Stepwise changes to a minibinder against L-rhamnose mutarotase

The target was L-rhamnose mutarotase, with this sequence: MTWEGKGMEGLPDEILRLDMKRYCLALDLKDDPQLIAEYEFWHRNVWPEIRKSLVDAGITEMQIYRLGNRLVMIMETDSSFSFERKEAMDKANPKVQEWEALMWKFQKPLPGTPVGEKWVLMDKIFEL

The starting binder had this sequence: SLEEREKVRKAYVKAKAELREAILSATDPEERKELEQMLIELIKAYNAYQAEPDKNFKPRFRF

The predicted pose of the binder on its target:
Amino acid sequence: MTWEGKGMEGLPDEILRLDMKRYCLALDLKDDPQLIAEYEFWHRNVWPEIRKSLVDAGITEMQIYRLGNRLVMIMETDSSFSFERKEAMDKANPKVQEWEALMWKFQKPLPGTPVGEKWVLMDKIFEL
Amino acid sequence: SLEEREKVRKAYVKAKAELREAILSATDPEERKELEQMLIELIKAYNAYQAEPDKNFKPRFRF
């Protein structure tokens, strides 16, 4: 039985590209050079279980850029992805909870971020 | 509302899946091309629907 949310396999590339979504999110790191370096270390070899969790949630591409202590994430998703679905999957995955506990050592939520929340979705204000 | 958005998303996923199956099953090249164009239009319409501002949309994301 084909799962309804798995995407548009077998269709032309133009249709596949239209079905993709792109999101941009922001977060800070604690402004400590050693903590920043450790954060980058963990991201050079993200745990296999965490990589799998991202892929299973429908995330097809993800990059994180740093400027000083500021991070920007760009991610692309297929149609199976939603923020709500990802959150539910994360809550059911002990390895993701372990990763997130580790990440709190490094991450500094942006001003105005609700308590306990991390990455903040950015507004797209222009598109060519 | 959130409930309305979820209802629309579910309808979209179903319609998209049905069109994909019709496209893959079509043997007439012109029929397949017409179905593909219908799917393109459905996807563009849903993408436009999702792009509408929602001042209460505050997703949670962890990584």

All structures and outcomes here came from computation, and none was measured in an experiment.

The first step paired Arg20Met with Arg62Lys in the binder. Arg20, in the first helix, lay against the target's Met8 and Leu11 and hydrogen-bonded to its Glu9 backbone. Arg62, in the tail, met the target's Lys86, Glu100 and Gly116. Together, the replacements were predicted to impair binding. The variant could not be placed reliably, leaving the cause unclear, and the starting design remained the reference, the best design so far.

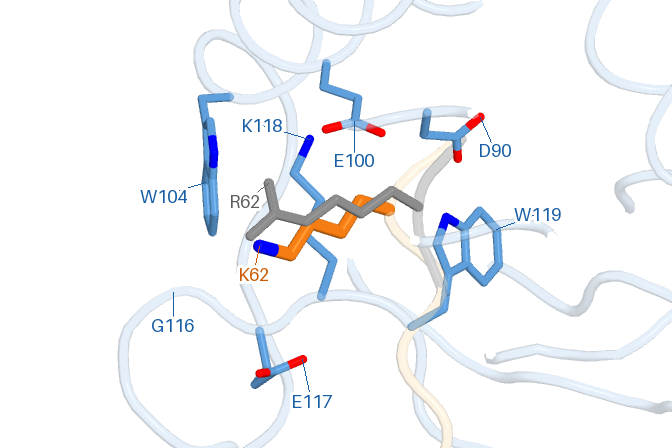
Arg62Lys, with the old side chain gray, the new one orange, and target residues including Glu100, Gly116 and Lys118 blue. Only one of the repeated predictions is pictured each time, with dashes for its possible hydrogen bonds; some don't hold up in repeat predictions, and the text doesn't count them.

Next came Val13Phe and Phe57Gln. Val13, in the first helix, touched the target's Glu4, while Phe57 in the tail had no steady partner. The modelled variant seemed to bind about as strongly as the reference and was set aside. The larger Phe13 also reached the target's Ser79, without evident benefit.

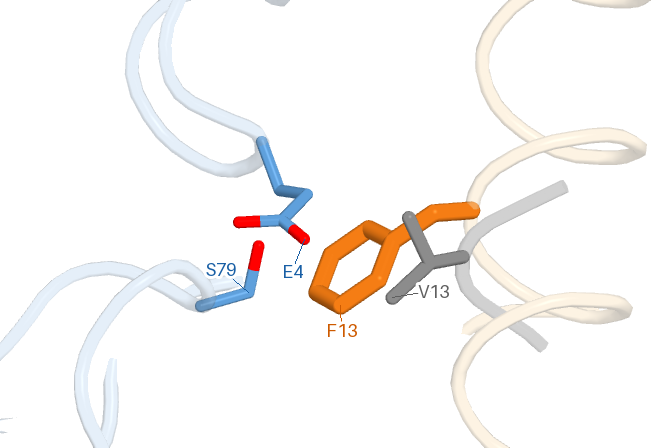
Val13Phe beside the target's Glu4 and Ser79.

Leu2Tyr changed a residue at the start of the first helix that made no lasting target contact. This form was predicted to grip about as tightly as the reference and was not kept. The tyrosine reached the target's Glu84, apparently too little to matter.

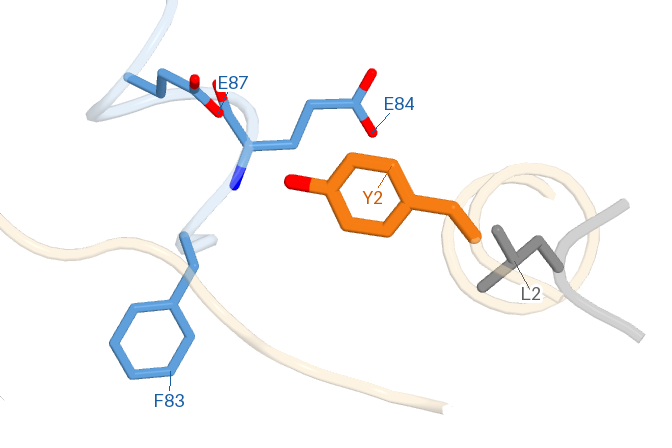
Leu2Tyr with the target's Phe83, Glu84 and Glu87.

Leu39Ile and Gln50Leu altered the second helix, where Leu39 rested on the target's Met8 and Ile15 and Gln50 hydrogen-bonded to its Lys21. The computed grip neither tightened nor loosened appreciably, so the reference stood. Ile39 kept the same partners and Leu50 leaned on Lys21, perhaps trading a hydrogen bond for comparable packing.

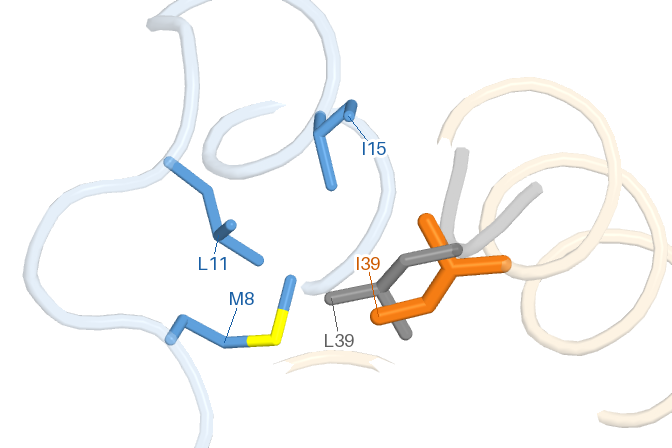
Leu39Ile among the target's Met8, Leu11 and Ile15.

Leu24Gln replaced a first-helix leucine that lay against the target's Gly10. According to the prediction, the variant bound worse than the reference, and it was dropped. No dependable bound arrangement emerged, though a polar amide may suit this spot less than a greasy side chain.

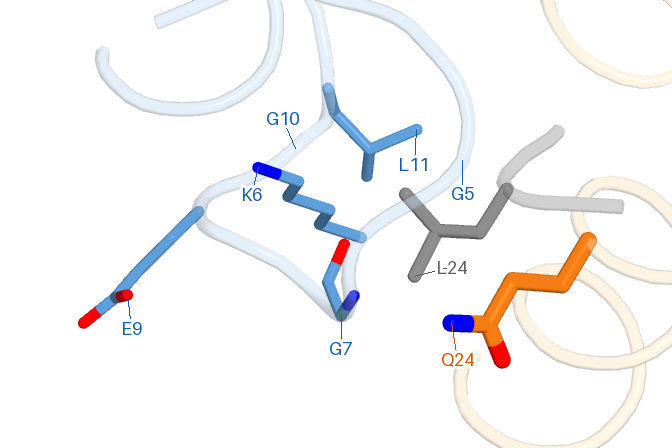
Leu24Gln near the target's Glu9, Gly10 and Leu11.

The next step combined Tyr12His and Glu36Leu. Tyr12, in the first helix, grazed the target's Asp19, and Glu36, in the second, touched its Pro12 and Ile15. With both replacements, the complex was expected to be about as stable as before, and neither was kept. His12 had no steady contact and Leu36 retained only Pro12, suggesting that the lost contacts mattered little.

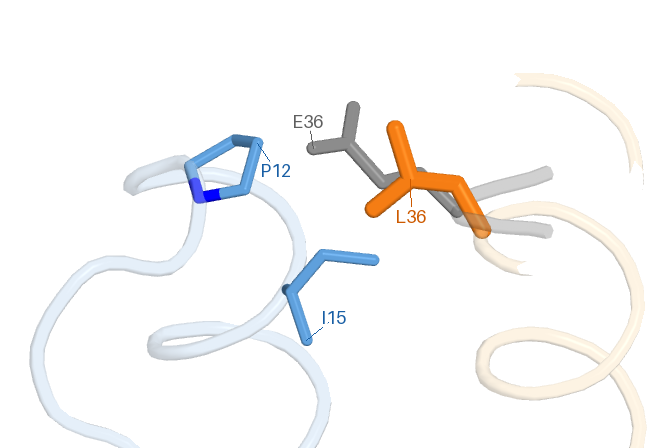
Edit Glu36Leu beside the target's Pro12 and Ile15.

Pro53Ala came with Phe61Ile. Pro53, in the second helix, had no regular target contact, whereas the tail's Phe61 sat in a largely hydrophobic target pocket including Leu25, Ile59, Met62, Met73, Met75, Phe83 and Trp119. Introduced together, they greatly improved predicted binding, and this variant became the reference. Ile61 touched just Met73, Met75 and Phe83, and Ala53 still had no partner. Elsewhere, the binder's Leu2 reached the target's Glu84 and Arg85, and its Lys58 paired with the target's Glu117. Removing a proline may have let the helix and tail settle differently, but this step alone could not separate the replacements.

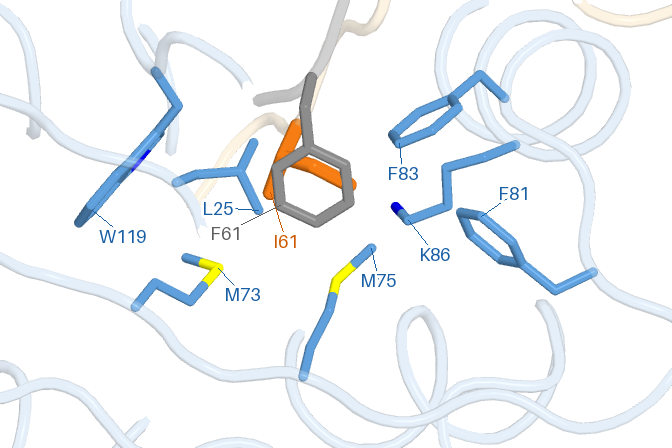
Phe61Ile among target residues including Met73, Met75, Phe83 and Trp119.

Phe63Tyr added a hydroxyl to the binder's terminal residue, whose ring was surrounded by the target's His43, Val46, Ile50, Leu54, Met62, Ile64, Met73 and Trp99. In the model, the variant seemed to bind about as strongly as the reference, which stayed. Tyr63 kept most of that packing and hydrogen-bonded to His43, possibly just repaying the cost of burying a polar group.

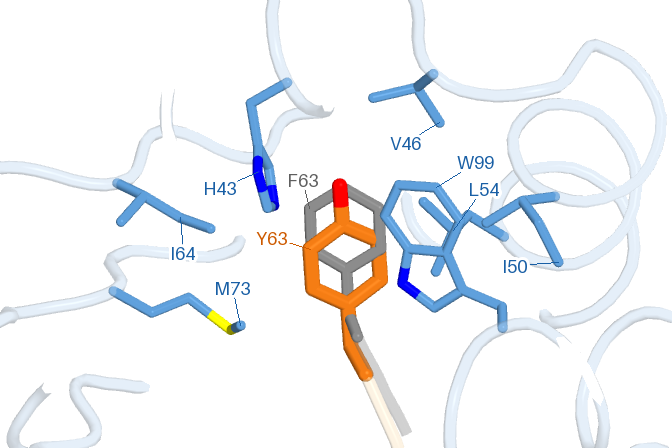
Phe63Tyr with target residues including His43, Leu54 and Trp99.

Leu2Tyr was then tried on the current reference, where Leu2 touched the target's Glu84 and Arg85. This form was predicted to grip more tightly and became the reference. Tyr2 lay along Glu84, Arg85 and Ala88 of a target helix, and the binder's Arg9 also met Arg85. The replacement had been neutral earlier, so the broad ring probably helped only once this end of the binder sat against the target.

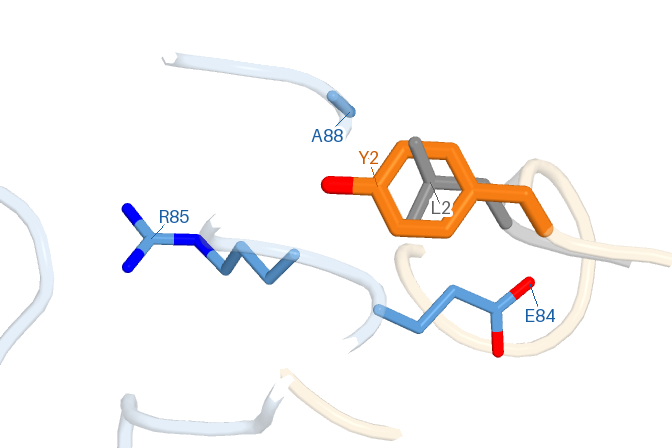
Leu2Tyr beside the target's Glu84, Arg85 and Ala88.

Phe57His and Arg62Met both changed the tail. Phe57 now rested on the target's Phe83, Glu84 and Glu87, and Arg62 formed salt bridges with its Glu87, Asp90 and Glu100. The predicted grip was essentially unchanged, and the pair was left behind. His57 added a hydrogen bond to Glu87, while Met62 of the binder lay against the target's Asp90, Val96, Gln97 and Glu100. These contacts may have offset the lost salt bridges.

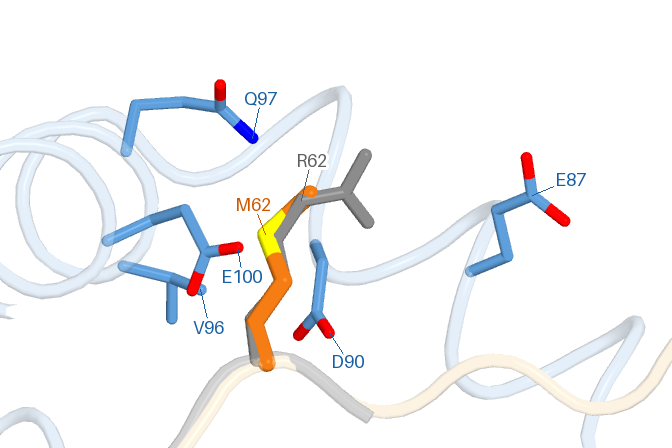
Arg62Met with the target's Glu87, Asp90, Val96, Gln97 and Glu100.

Arg20Pro was paired with Phe63Val. Arg20 contacted the target loop from Gly7 to Leu11, including a salt bridge to Glu9, and Phe63 filled its pocket. According to the prediction, the variant bound much like the reference, which was retained. Pro20 touched only Leu11, and the Val63 side chain only the target's Met62 and Ile64. The binder's Tyr12 and Leu24 gained contacts, but these hardly explained why such drastic changes were tolerated.

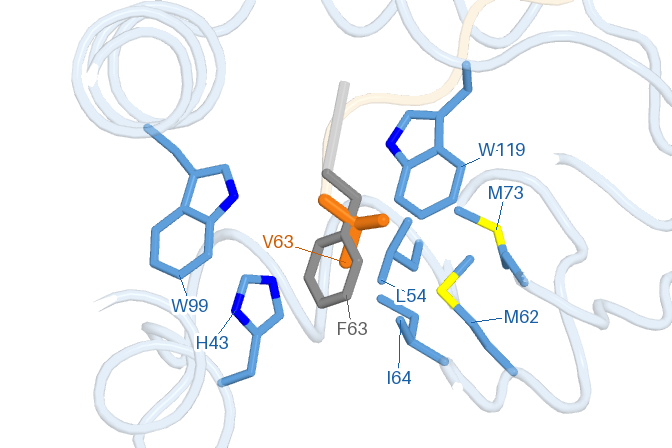
Phe63Val among target residues including Met62, Ile64 and Trp99.

Phe63Leu then altered the same pocket residue by itself. With this replacement, the complex was expected to be less stable, so phenylalanine stayed. Leucine kept much of the packing but missed the target's Val46 and Ile50. Lost bulk could not be the whole explanation, since the smaller valine had been tolerated, albeit alongside another replacement.

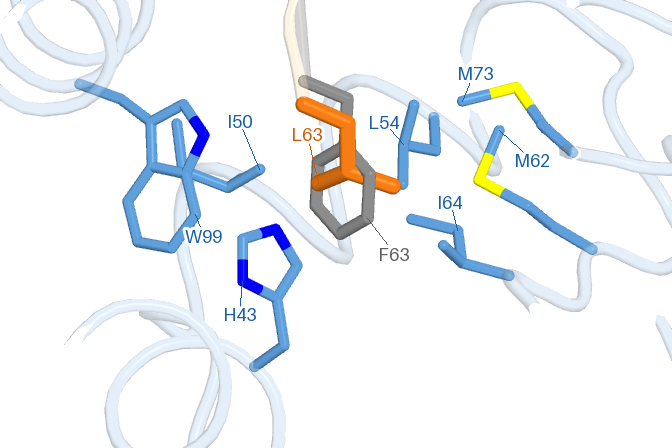
Phe63Leu with target residues including His43, Ile50 and Trp99.

Lys58Glu reversed the charge of a tail residue that formed a salt bridge with the target's Glu117. In this binder, it had no clear effect on predicted binding and was not adopted. Glu58 sat near the like-charged Glu117, which suggested that the original pairing contributed little, as is common where water screens charges.

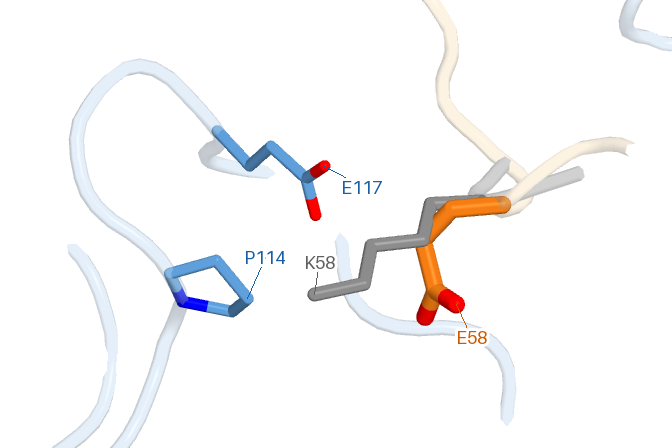
Lys58Glu near the target's Pro114 and Glu117.

Asn47Ile replaced a second-helix residue that hydrogen-bonded to the backbone of the target's Leu18. The modelled variant seemed to bind far less strongly than the reference and was discarded. Its position on the target was uncertain, but an isoleucine side chain cannot make that bond, which may have helped to locate the helix.

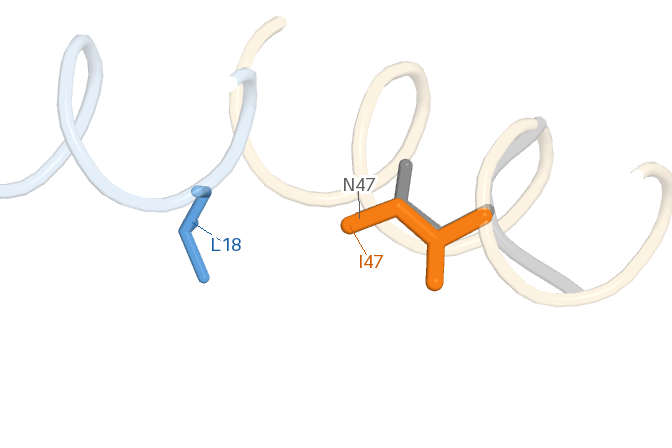
Asn47Ile beside the target's Leu18, with the variant laid onto the earlier design's pose.

Pro59Ile changed a tail residue nestled against the target's Phe83 and Leu121. This form was predicted to grip less tightly, and proline stayed. Isoleucine kept both partners, but the binder's Ile61 lost touch with the target's Met73 and Met75. Proline's rigid backbone may have steered the tail into the pocket.

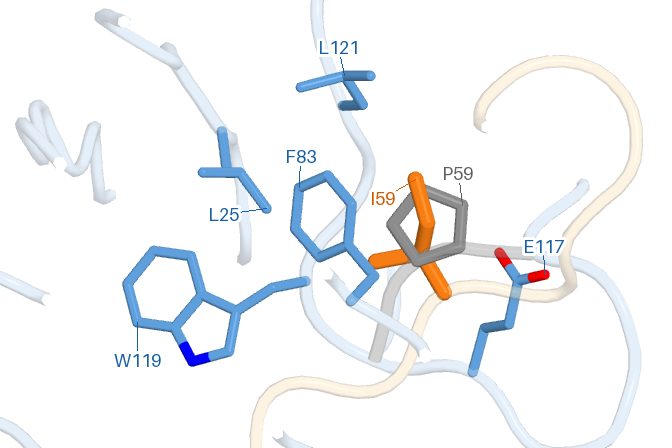
Pro59Ile with target residues including Phe83, Trp119 and Leu121.

Ile61Phe put the original ring back where isoleucine was touching the target's Met73, Met75, Lys86 and Trp119. The computed grip tightened greatly, making this variant the reference. Phe61 kept those partners, added the target's Leu25, Ile59, Met62 and Phe83, and made a backbone hydrogen bond with Trp119. The ring probably filled the pocket more completely, implying that the earlier gain had come from Pro53Ala despite Phe61Ile. Indeed, only Ala53 distinguished this design from the first, neutral Leu2Tyr variant.

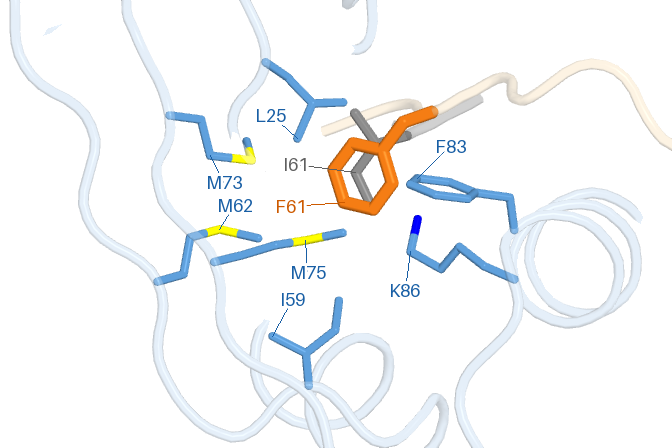
Ile61Phe among target residues including Leu25, Ile59, Met62 and Phe83.

Arg9Gln removed a first-helix charge that lay against the target's Ser80 and its similarly charged Arg85. According to the prediction, the variant bound far worse than the reference, and it was rejected. Gln9 kept only Ser80, and the binder's Glu6 lost its salt bridge to Arg85. The long arginine's packing may have outweighed any repulsion.

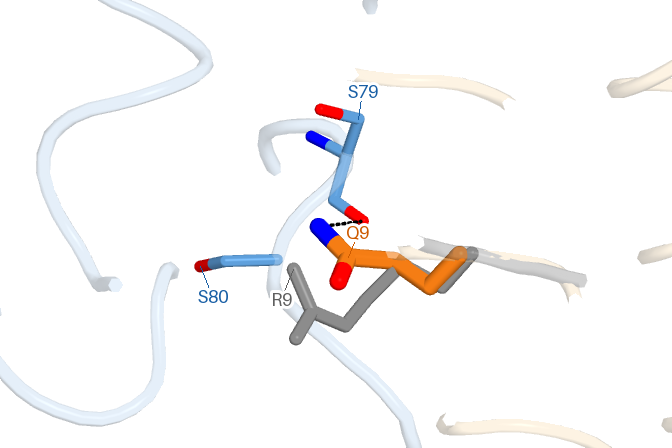
Arg9Gln near the target's Ser79 and Ser80, with the old binder laid onto the new pose.

Lys44Arg preserved the charge of a second-helix residue resting on the target's Leu18. With this replacement, the complex was expected to be less stable, so lysine stayed. Arginine only brushed Leu18, and the binder's Leu24 lost the target's Leu11. Lysine's hydrocarbon stretch perhaps fitted this nonpolar neighbor better.

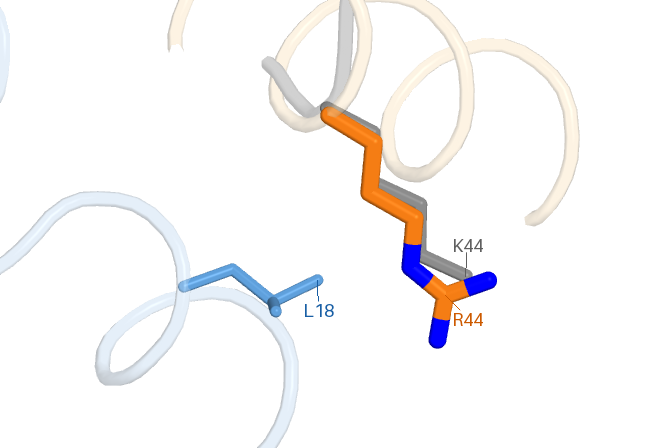
Lys44Arg beside the target's Leu18.

The best design overall carried Leu2Tyr and Pro53Ala and was predicted to bind far better than the start. Its sequence was: SYEEREKVRKAYVKAKAELREAILSATDPEERKELEQMLIELIKAYNAYQAEADKNFKPRFRF

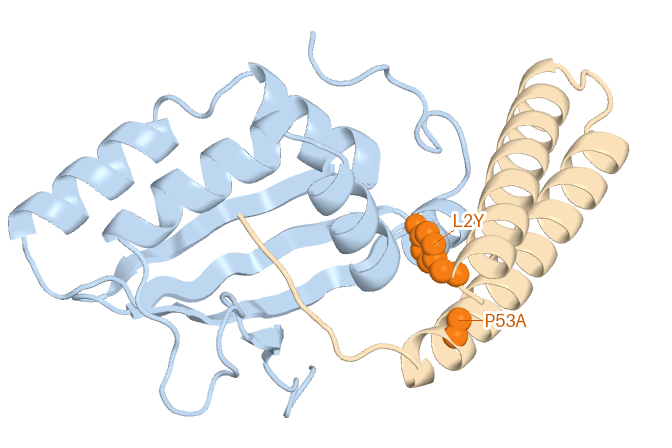
The whole final complex, with the target pale blue, the binder pale orange and the side chains that differ from the start as orange spheres.

So what did this target want from a binder? The predictions favored a tail that filled its hydrophobic pockets, with phenylalanine at binder position 61, phenylalanine or tyrosine at 63, and proline at 59. Just before the tail, they preferred alanine to proline at 53, although neither held a contact. In the first helix, they favored Tyr2, once Ala53 was present, and Arg9, both near the target's Arg85, along with Leu24 against the target loop around Gly10. In the second, they favored Asn47 for its hydrogen bond and Lys44 for its packing, both at the target's Leu18.

The changes to avoid, by the same predictions, were isoleucine at binder positions 47, 59 or 61, glutamine at 9 or 24, leucine at 63, arginine at 44, and Arg20Met combined with Arg62Lys. The tail's salt bridges at 58 and 62 appeared more negotiable, so the models seemed to reward close fit and backbone shape more than matching charges.